# Tuning a nanobody against the copper chaperone PCu(A)C

The target is the copper chaperone PCu(A)C from Pseudomonadota, a protein that helps deliver copper to respiratory enzymes. The binder is a nanobody of 124 residues, improved here by single swaps, each tried on the best design so far, "the baseline". Structures and effects alike are computed, not measured: each effect comes from comparing how a structure prediction model scores the two interfaces.

Residues are numbered sequentially along each chain.

Target sequence: MRRLMAALLCIGFVSAPAAADEVKAGTITIADAWARATPPAAQVGGAYLILKNAGSPDKLVSASTPVAERTEFHRMSLEDGVMKMRHLPAIEVPAHGTIELKPGGTHLMLVGLKQPLKEGERFPLTLRFERSGTVELQVAVRKMGASGHGSH

Starting binder sequence: QVQLQESGGGLVQAGGSLRLSCAASEHTSYLFAMGWFRQAPGKEREFVAAIVLFDEVGYYADSVKGRFTISRDNAKRTQYLQMSSLKPEDTAVYYCAALKNPLPFTLPENYDYWGQGTQVTVSS

The two are predicted to dock like this:
């Protein structure tokens, strides 16, 4: 006589995290992509995000968006007493590392804005990684004066 | 093209405070940065502070860091330099300046528009 023990495995409810802002490219997780709203006639905007790498070293080598003529990588640095904004040809993402793009640090510079970035809107951003390939994500436009990741 | 006008300079005792203002004649939303420079007699114009407009972060010369604060009021088209713990070596003409393009903002030769300057004199 076969007794089937009905496993009382209640389907453990998958609490789907609210991960609407997270996107994956290979071993890279891109999180909390945002930009600050811009006043009318602004020529430059800033965009920020978090890169988490669960694998081998990688590089963010280009970015593009239809809202700007081009996207550049920059970092603020102090060199011989002179504050400079340095252009970066790529953003290095170390193995098992986390890189935070933020105001006053490393950032995406949106050069030649085609129209103002308006609070509450979203725009597409395409990222290309040397190893992990190409991914498109949505960037949330936050109010002027917004200052960091994780705060809404 | 924007015209810049400083105000708020004057005579103050060492340890005192002043707030400089820089009014813009038009919207400054097309600018990359707004800066403050100063020139003491017999010296070259030197960087004091700047605010980069797209990220709204202030940057400071080491000689003033922790004592001076740059800020903006977009509604009034005005930026401010709050100066505290003033020293006699802060005595100079202070200039407001505007930078259109994303160039090094601590170099005065990169700036496109300049105010007339306001005198700050710190007595010992």
């Amino acid at each position: 006589m076969r007794r089937l023990m009905a496993a009382l495995l209640c389907i453990g409810f998958v609490s789907a995290p609210a991960a609407a802002d997270e996107v994956k490219a290979g071993t890279i997780t891109i999180a909390d992509a945002w930009a600050r709203a811009t006043p009318p006639a602004a020529q430059v905007g800033g965009a920020y995000l978090i890169l988490k790498n669960a694998g081998s070293p990688d590089k963010l080598v280009s970015a593009s968006t239809p809202v700007a003529e081009r996207t550049e990588f920059h970092r603020m640095s102090l060199e011989d007493g002179v504050m400079k904004m340095r252009h970066l040809p790529a953003i290095e993402v170390p193995a098992h590392g986390t890189i935070e793009l933020k105001p006053g640090g490393t950032h995406l510079m949106l050069v030649g804005l085609k129209q103002p970035l308006k609070e509450g809107e979203r725009f597409p951003l395409t990222l290309r990684f040397e190893r992990s390939g190409t991914v498109e994500l949505q960037v949330a436009v936050r109010k002027m004066g917004a200052s960091g990741h994780g705060s809404h | 093209q924007v015209q810049l006008q400083e105000s708020g300079g004057g005579l103050v005792q060492a340890g005192g405070s002043l707030r400089l203002s820089c009014a813009a004649s038009e919207h400054t939303s097309y600018l990359f940065a707004m800066g403050w420079f100063r020139q003491a007699p017999g010296k070259e114009r030197e960087f004091v502070a700047a605010i980069v407009l797209f990220d709204e972060v202030g940057y400071y010369a080491d000689s003033v860091k922790g004592r001076f604060t740059i800020s903006r009021d977009n509604a009034k088209r005005t930026q401010y330099l709050q100066m505290s713990s003033l020293k006699p070596e802060d005595t100079a003409v202070y200039y407001c300046a505007a930078l259109k393009n994303p160039l090094p903002f601590t170099l005065p030769e990169n700036y496109d528009y300049w105010g007339q300057g306001t005198q700050v004199t710190v007595s010992s």

In the starting model, all three binder loops touch the target. In CDR1, S29 meets target residues P39 and P40, while F32 rests on M85. In CDR2, F54 lies across target residues V44, G45, G46, H107 and M109, D55 and E56 sit by R36, and V57 touches P103 and G104. Y59 and the CDR3 residue F105 share target residues M76 and M83. Beside them, T106 reaches the backbone of M83 and L107 covers V82. The surface is largely greasy, with one positive charge at R36.

## 1. F54N

F54 is the binder's broadest hydrophobic contact, lying against target residues V44, G45, G46, H107 and M109, with its backbone hydrogen-bonded to R36. The swap puts a small polar side chain there.

The variant is predicted to bind more weakly, so the baseline stays. The model settles on no reliable placement, so the new contacts are unknown. A likely reason is that polar N suits this greasy patch poorly.

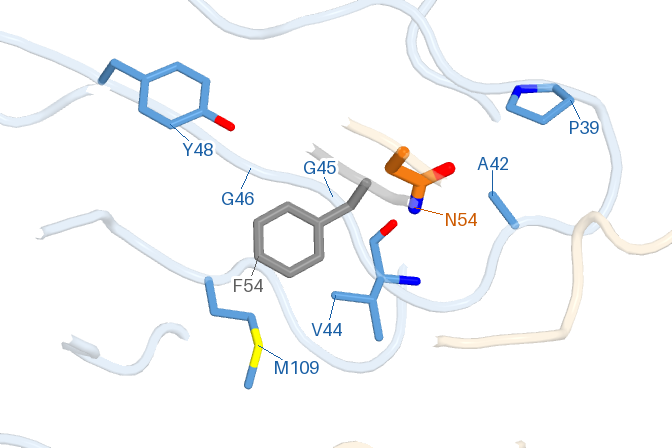
F54N, with the variant laid onto the earlier design's pose: old side chain gray, new one orange, and target residues including V44, G45, G46 and M109 blue. In every panel, a dashed line is a polar contact in that particular model; the description keeps to bonds found in a majority of the models.

## 2. F32L

F32, in CDR1, rests on M85 of the target. The swap keeps the position hydrophobic but removes the aromatic ring.

This is predicted to impair binding, and the baseline is unchanged. Again the model gives no trustworthy pose, so contacts cannot explain the result. The loss of the ring may matter, since L offers less surface than F.

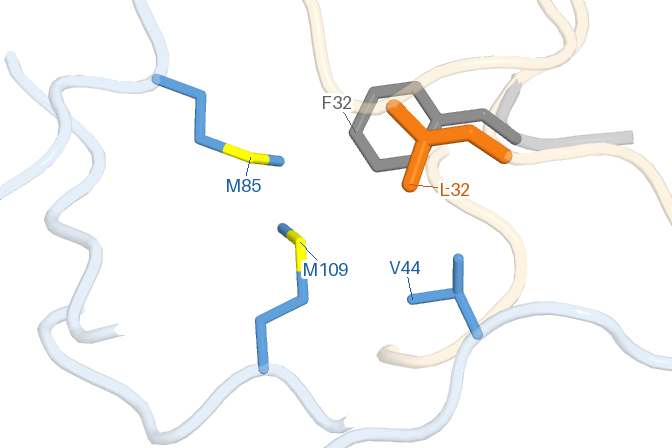
F32L, shown with target residues V44, M85 and M109.

## 3. P104G

P104 sits in CDR3 just before F105, with no steady contact of its own. The swap replaces a rigid residue with the smallest and most flexible one.

The modelled interface improves greatly, and P104G joins the baseline. G104 itself only grazes target residues V82, M83 and K84, but its neighbor F105 gains a backbone-to-backbone hydrogen bond with M83 and contact with K84. Some contacts disappear: S29 with P39, F54 with G45, and the packing of T106 on M83. Perhaps the flexibility of G lets CDR3 settle better.

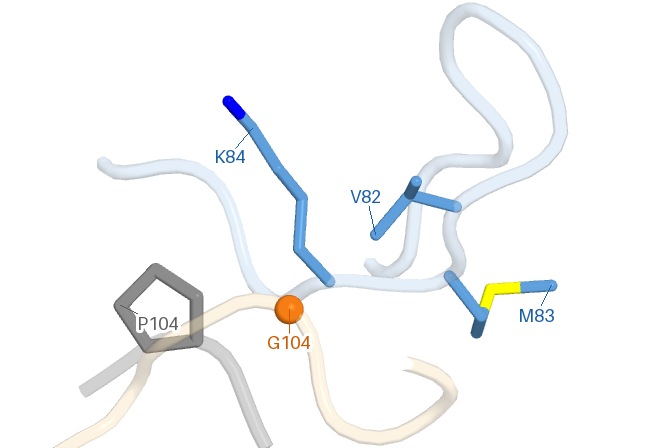
P104G, shown with target residues V82, M83 and K84.

## 4. F32L

The same swap returns on the new baseline, where F32 still rests on target residue M85.

It is computed to be strongly unfavorable, and F32 stays. This time the pose is clear: L32 keeps the contact with M85, and F54 even gains one with G45. The contact list therefore doesn't explain the drop; the smaller, ringless side chain is the plausible cause.

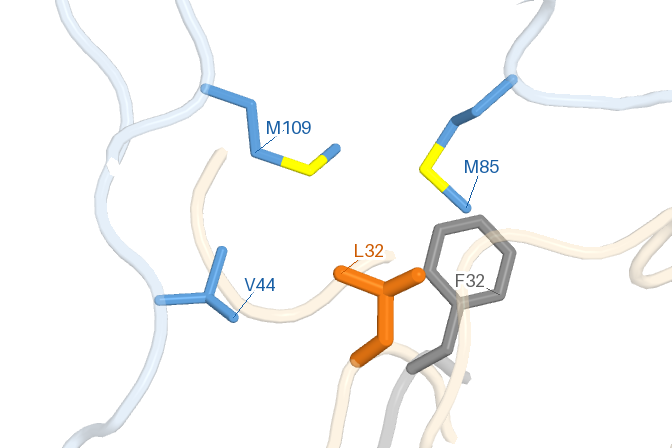
F32L in the newer baseline, shown with target residues V44, M85 and M109.

## 5. E56M

E56, in CDR2, packs against R36 of the target and forms a salt bridge with it. The swap offers a long side chain without charge.

The variant is predicted to bind more weakly, and the baseline keeps E56. M56 still lies against R36, but the salt bridge is gone. Losing a negative charge opposite a positive one probably accounts for the result.

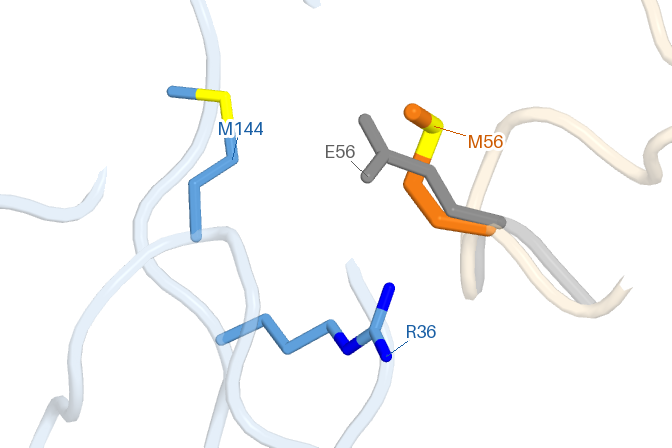
E56M, shown with target residues R36 and M144.

## 6. G104R

G104, carried forward from step 3, lightly touches target residues V82, M83 and K84. The swap puts a long, positively charged side chain there.

It is predicted to be very harmful, so G104 remains. No dependable pose emerges, leaving the new contacts unknown. Bulk at this tight spot is a likely problem, and a second positive charge near K84 may add to it.

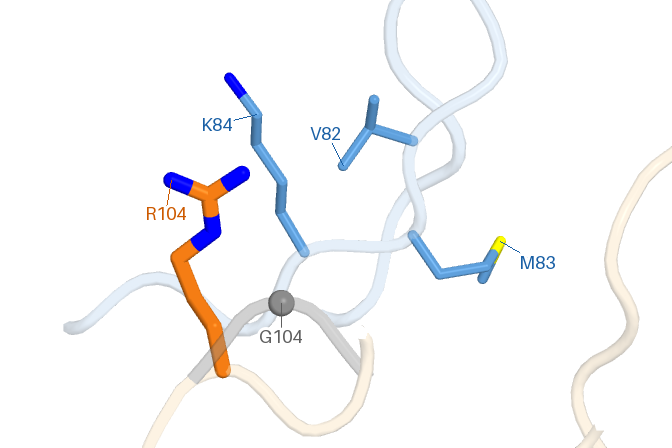
G104R, shown with target residues V82, M83 and K84.

## 7. F54L

In the current baseline, F54 packs against target residues V44, G46, M85 and H107. Unlike the N of step 1, L is hydrophobic, so this swap asks whether greasiness alone is enough.

The modelled interface deteriorates badly, and F54 stays. Yet L54 touches all the same residues plus G45, and its backbone bonds to R36. The contacts don't explain the loss; the missing aromatic ring may.

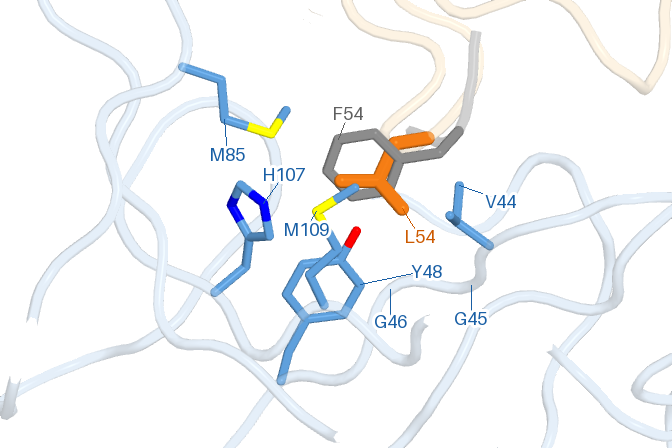
F54L, shown with target residues including V44, G46, M85 and H107.

## 8. S29G

S29, in CDR1, now packs on A41 of the target. The swap removes its side chain.

The variant is predicted to bind more tightly, and S29G joins the baseline. G29 forms a backbone-to-backbone hydrogen bond with P40, Y30 forms another with A41, and H27 comes to rest on P40. F54 loses its contact with V44. With no side chain in the way, the loop's backbone can probably come closer to the target.

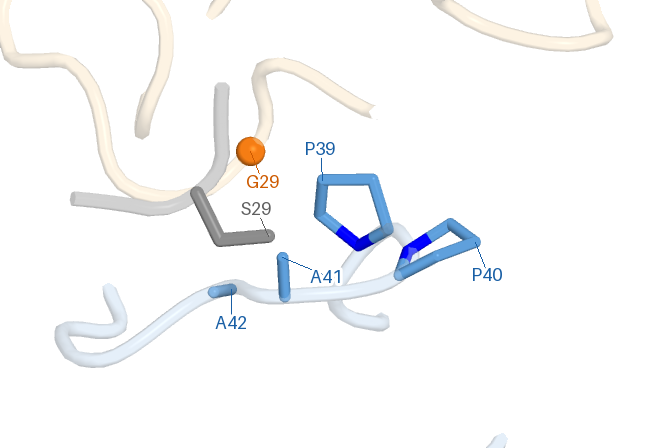
S29G, shown with target residues P39, P40, A41 and A42.

## 9. F105P

F105, in CDR3, packs on target residues M76, M83 and K84 and shares a backbone-to-backbone hydrogen bond with M83. The swap brings in a compact, rigid ring that is not aromatic.

It is predicted to impair binding severely, and the baseline holds. P105 still touches M76 and M83 but loses K84 and the backbone bond. The CDR1 contacts of H27 with P40 and Y30 with A41 vanish too. Losing both the aromatic surface and the backbone bond is a reasonable explanation.

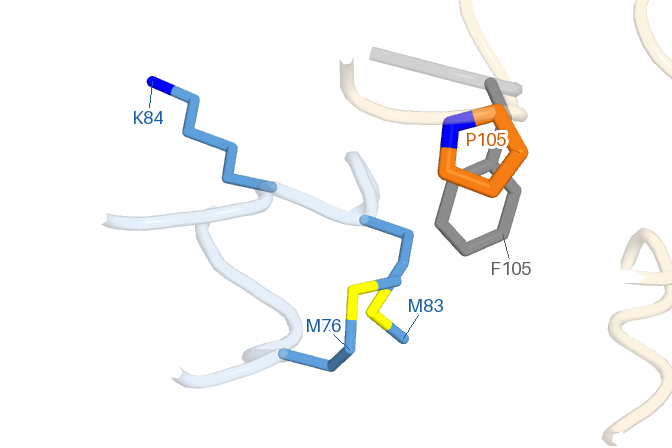
F105P, shown with target residues M76, M83 and K84.

## 10. G29V

G29, carried forward from step 8, bonds through its backbone to that of target residue P40. The swap adds a branched hydrophobic side chain.

This is computed to be highly unfavorable, and G29 stays. V29 does pack on P39 and A41, and F54 gains V44 and G45. However, the backbone bonds of residues 29 and 30 are lost, along with H27's contact with P40. The added bulk probably keeps the loop's backbone from sitting as close.

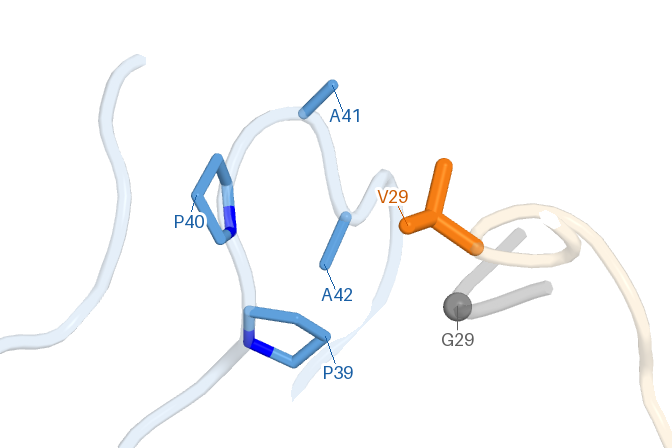
G29V, shown with target residues P39, P40, A41 and A42.

## 11. G104Q

G104 still only skims target residues V82, M83 and K84. This swap tries a long side chain that is polar but uncharged.

The variant is predicted to bind more weakly, and the baseline is unchanged. Q104 does pack on K84 and hydrogen-bond to the backbone of M85, but contacts elsewhere shift, and CDR1 loses those of H27 with P40 and Y30 with A41. As with R104, a large side chain seems a poor fit here, even without charge.

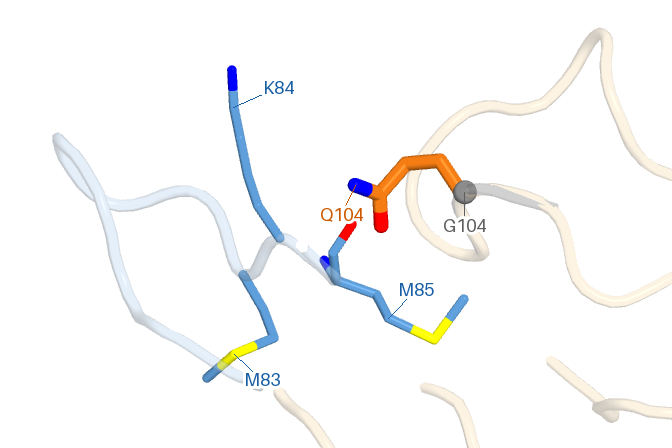
G104Q, with the old binder laid onto the new pose, shown with target residues M83, K84 and M85.

## 12. Y30I

Y30, in CDR1, packs on Q43 of the target and shares a backbone-to-backbone hydrogen bond with A41. The swap gives a smaller, purely hydrophobic side chain.

It is predicted to be harmful, so Y30 stays. I30 barely reaches Q43, and the bond with A41 is gone. The smaller side chain likely covers too little of the target.

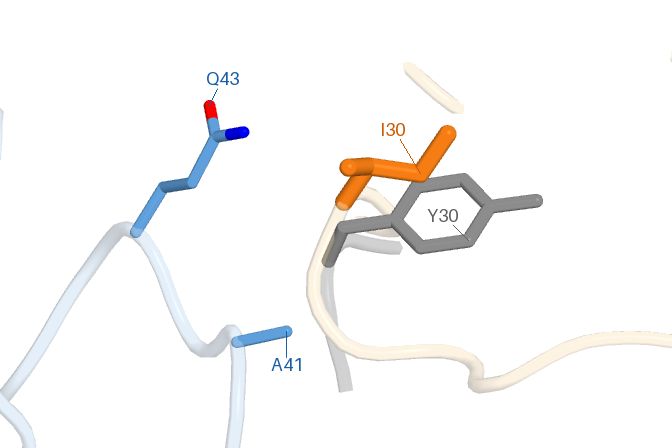
Y30I, shown with target residues A41 and Q43.

## 13. L107W

L107, in CDR3, packs on V82 of the target. The swap keeps the position hydrophobic but makes it much larger.

The modelled interface deteriorates sharply, and L107 remains. The model finds no convincing placement, so the new contacts are unknown. W may simply be too big for the space.

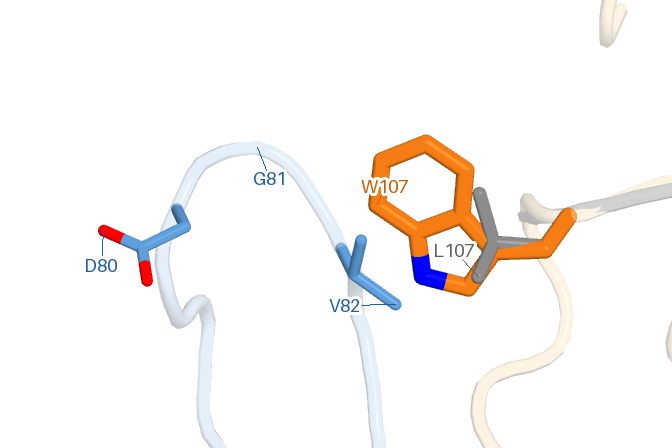
L107W, with the variant laid onto the earlier design's pose, shown with target residues D80, G81 and V82.

## 14. T106N

The side chain of T106, in CDR3, hydrogen-bonds to the backbone of target residue M83. The swap keeps a polar side chain but changes its shape and adds an amide.

This is predicted to improve binding, and T106N joins the baseline. N106 hydrogen-bonds to the backbone of both G81 and M83 and packs on V82 and M83. Nearby, F47 gains contact with M83 while Y59 loses it. The extra hydrogen bond is a plausible source of the gain.

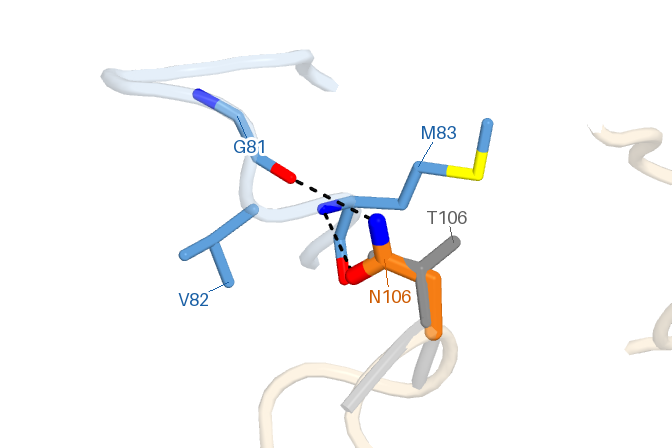
T106N, shown with target residues G81, V82 and M83.

## 15. N106M

N106, just carried forward, bonds to the backbone of target residues G81 and M83. The swap replaces its amide with a greasy side chain.

The variant is predicted to bind far more weakly, and N106 stays. M106 still packs on V82 and M83 but makes neither hydrogen bond, and the backbone bonds of F105 with M83 and Y30 with A41 disappear as well. A side chain that cannot pair with the exposed backbone probably costs more than its packing returns.

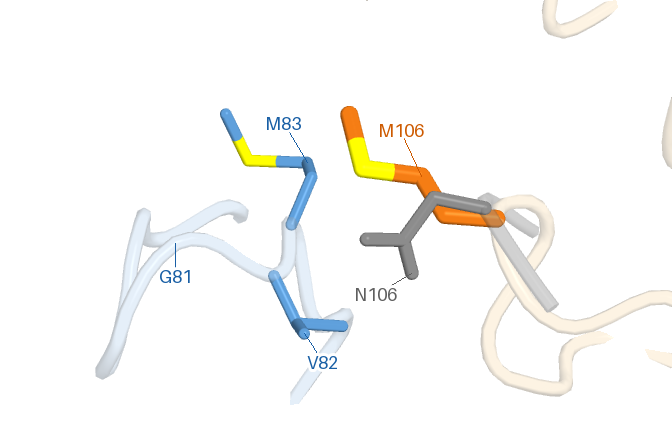
N106M, shown with target residues G81, V82 and M83.

## 16. V57S

V57, in CDR2, packs on target residues P103 and G104. The swap offers a smaller, polar side chain.

It is computed to be unfavorable, and the baseline keeps V57. S57 only grazes G104 and loses P103. F54's backbone bond to R36 also goes, while N74 gains M144. The likely reason is lost hydrophobic contact.

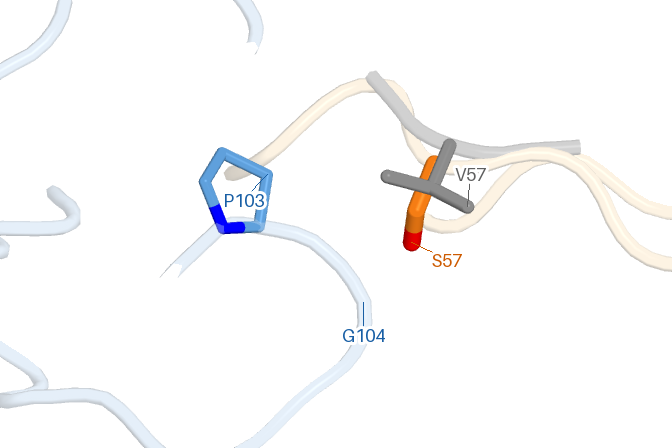
V57S, shown with target residues P103 and G104.

## 17. Y59P

Y59, in CDR2, packs on M76 of the target. The swap exchanges a large aromatic side chain for a compact one.

This is predicted to impair binding, and Y59 stays. P59 touches M76 and also M83, so the local contacts don't explain the loss. Elsewhere they are reshuffled, and Y30's backbone bond with A41 is among those lost. The smaller side chain may fill the space less well.

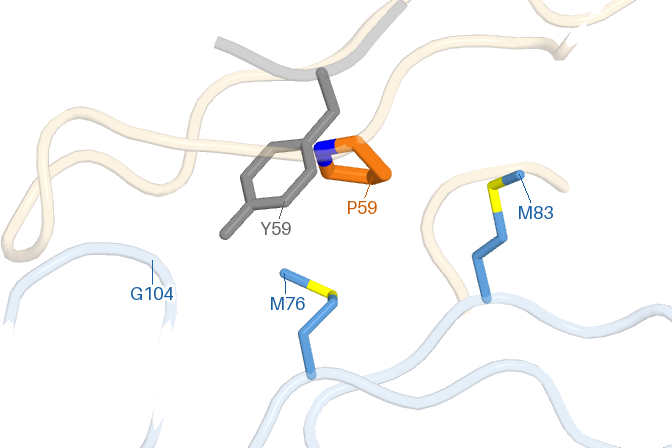
Y59P, shown with target residues M76, M83 and G104.

## 18. Y59H

Y59 is tested again, still resting on target residue M76. This time the replacement is aromatic, but smaller and more polar.

The variant is predicted to bind more weakly, and the baseline is unchanged. H59 keeps the contact with M76, which leaves the drop unexplained by contacts. Like P, H is smaller than Y, so size may again be the issue.

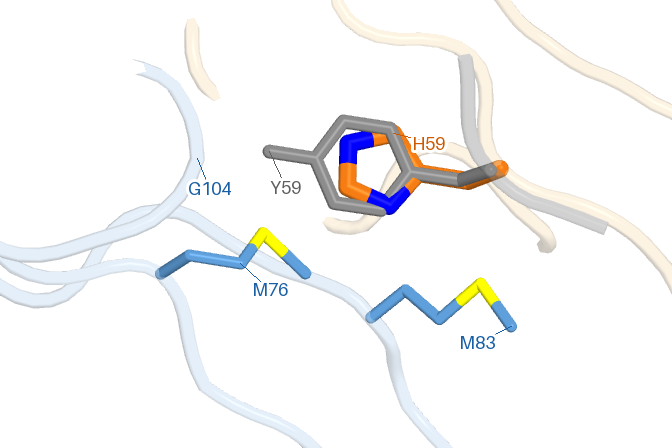
Y59H, shown with target residues M76, M83 and G104.

## The best design

The best design carries three swaps: P104G, S29G and T106N. It is predicted to bind much more tightly than the starting nanobody, though whether it really binds is unknown.

Best binder sequence: QVQLQESGGGLVQAGGSLRLSCAASEHTGYLFAMGWFRQAPGKEREFVAAIVLFDEVGYYADSVKGRFTISRDNAKRTQYLQMSSLKPEDTAVYYCAALKNPLGFNLPENYDYWGQGTQVTVSS

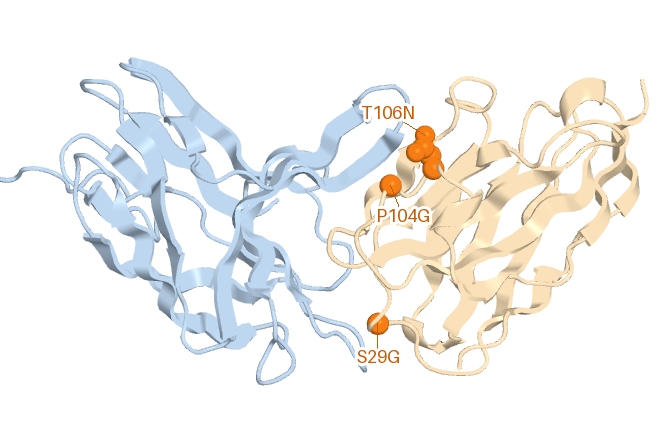
The whole complex, with the target pale blue, the binder pale orange, and the side chains at 29, 104 and 106 that differ from the start as orange spheres.

## What this target wants from a binder

The predictions favor aromatic side chains over the hydrophobic patch. F54 lies across target residues V44, G46, M85 and H107, F32 rests on M85, and F105 covers M76, M83 and K84. Smaller replacements fare worse at all three, even when most contacts survive. Y59 on M76 and Y30 near A41 also appear to need their full size.

Charge matters at target residue R36, where E56 is favored over uncharged M. Along the target's G81 to M83 stretch, binder position 106 favors a polar side chain that can bond to the backbone: N is predicted to beat T, and both to beat M.

Two binder positions favor glycine. At 29, it is preferred to S and V, probably because the loop's backbone can then meet P40 and A41. At 104, it is preferred to P, R and Q, even though Q gains contacts of its own. Moderate hydrophobic side chains suit the remaining tested spots: V57 against P103 and G104, and L107 against V82, where W looks too large.

What to avoid, then, is bulk at 29, 104 and 107, polar replacements at 54 and 57, and loss of the charge at 56. A longer contact list is also no guarantee of a better prediction: several swaps keep or add contacts and still score worse.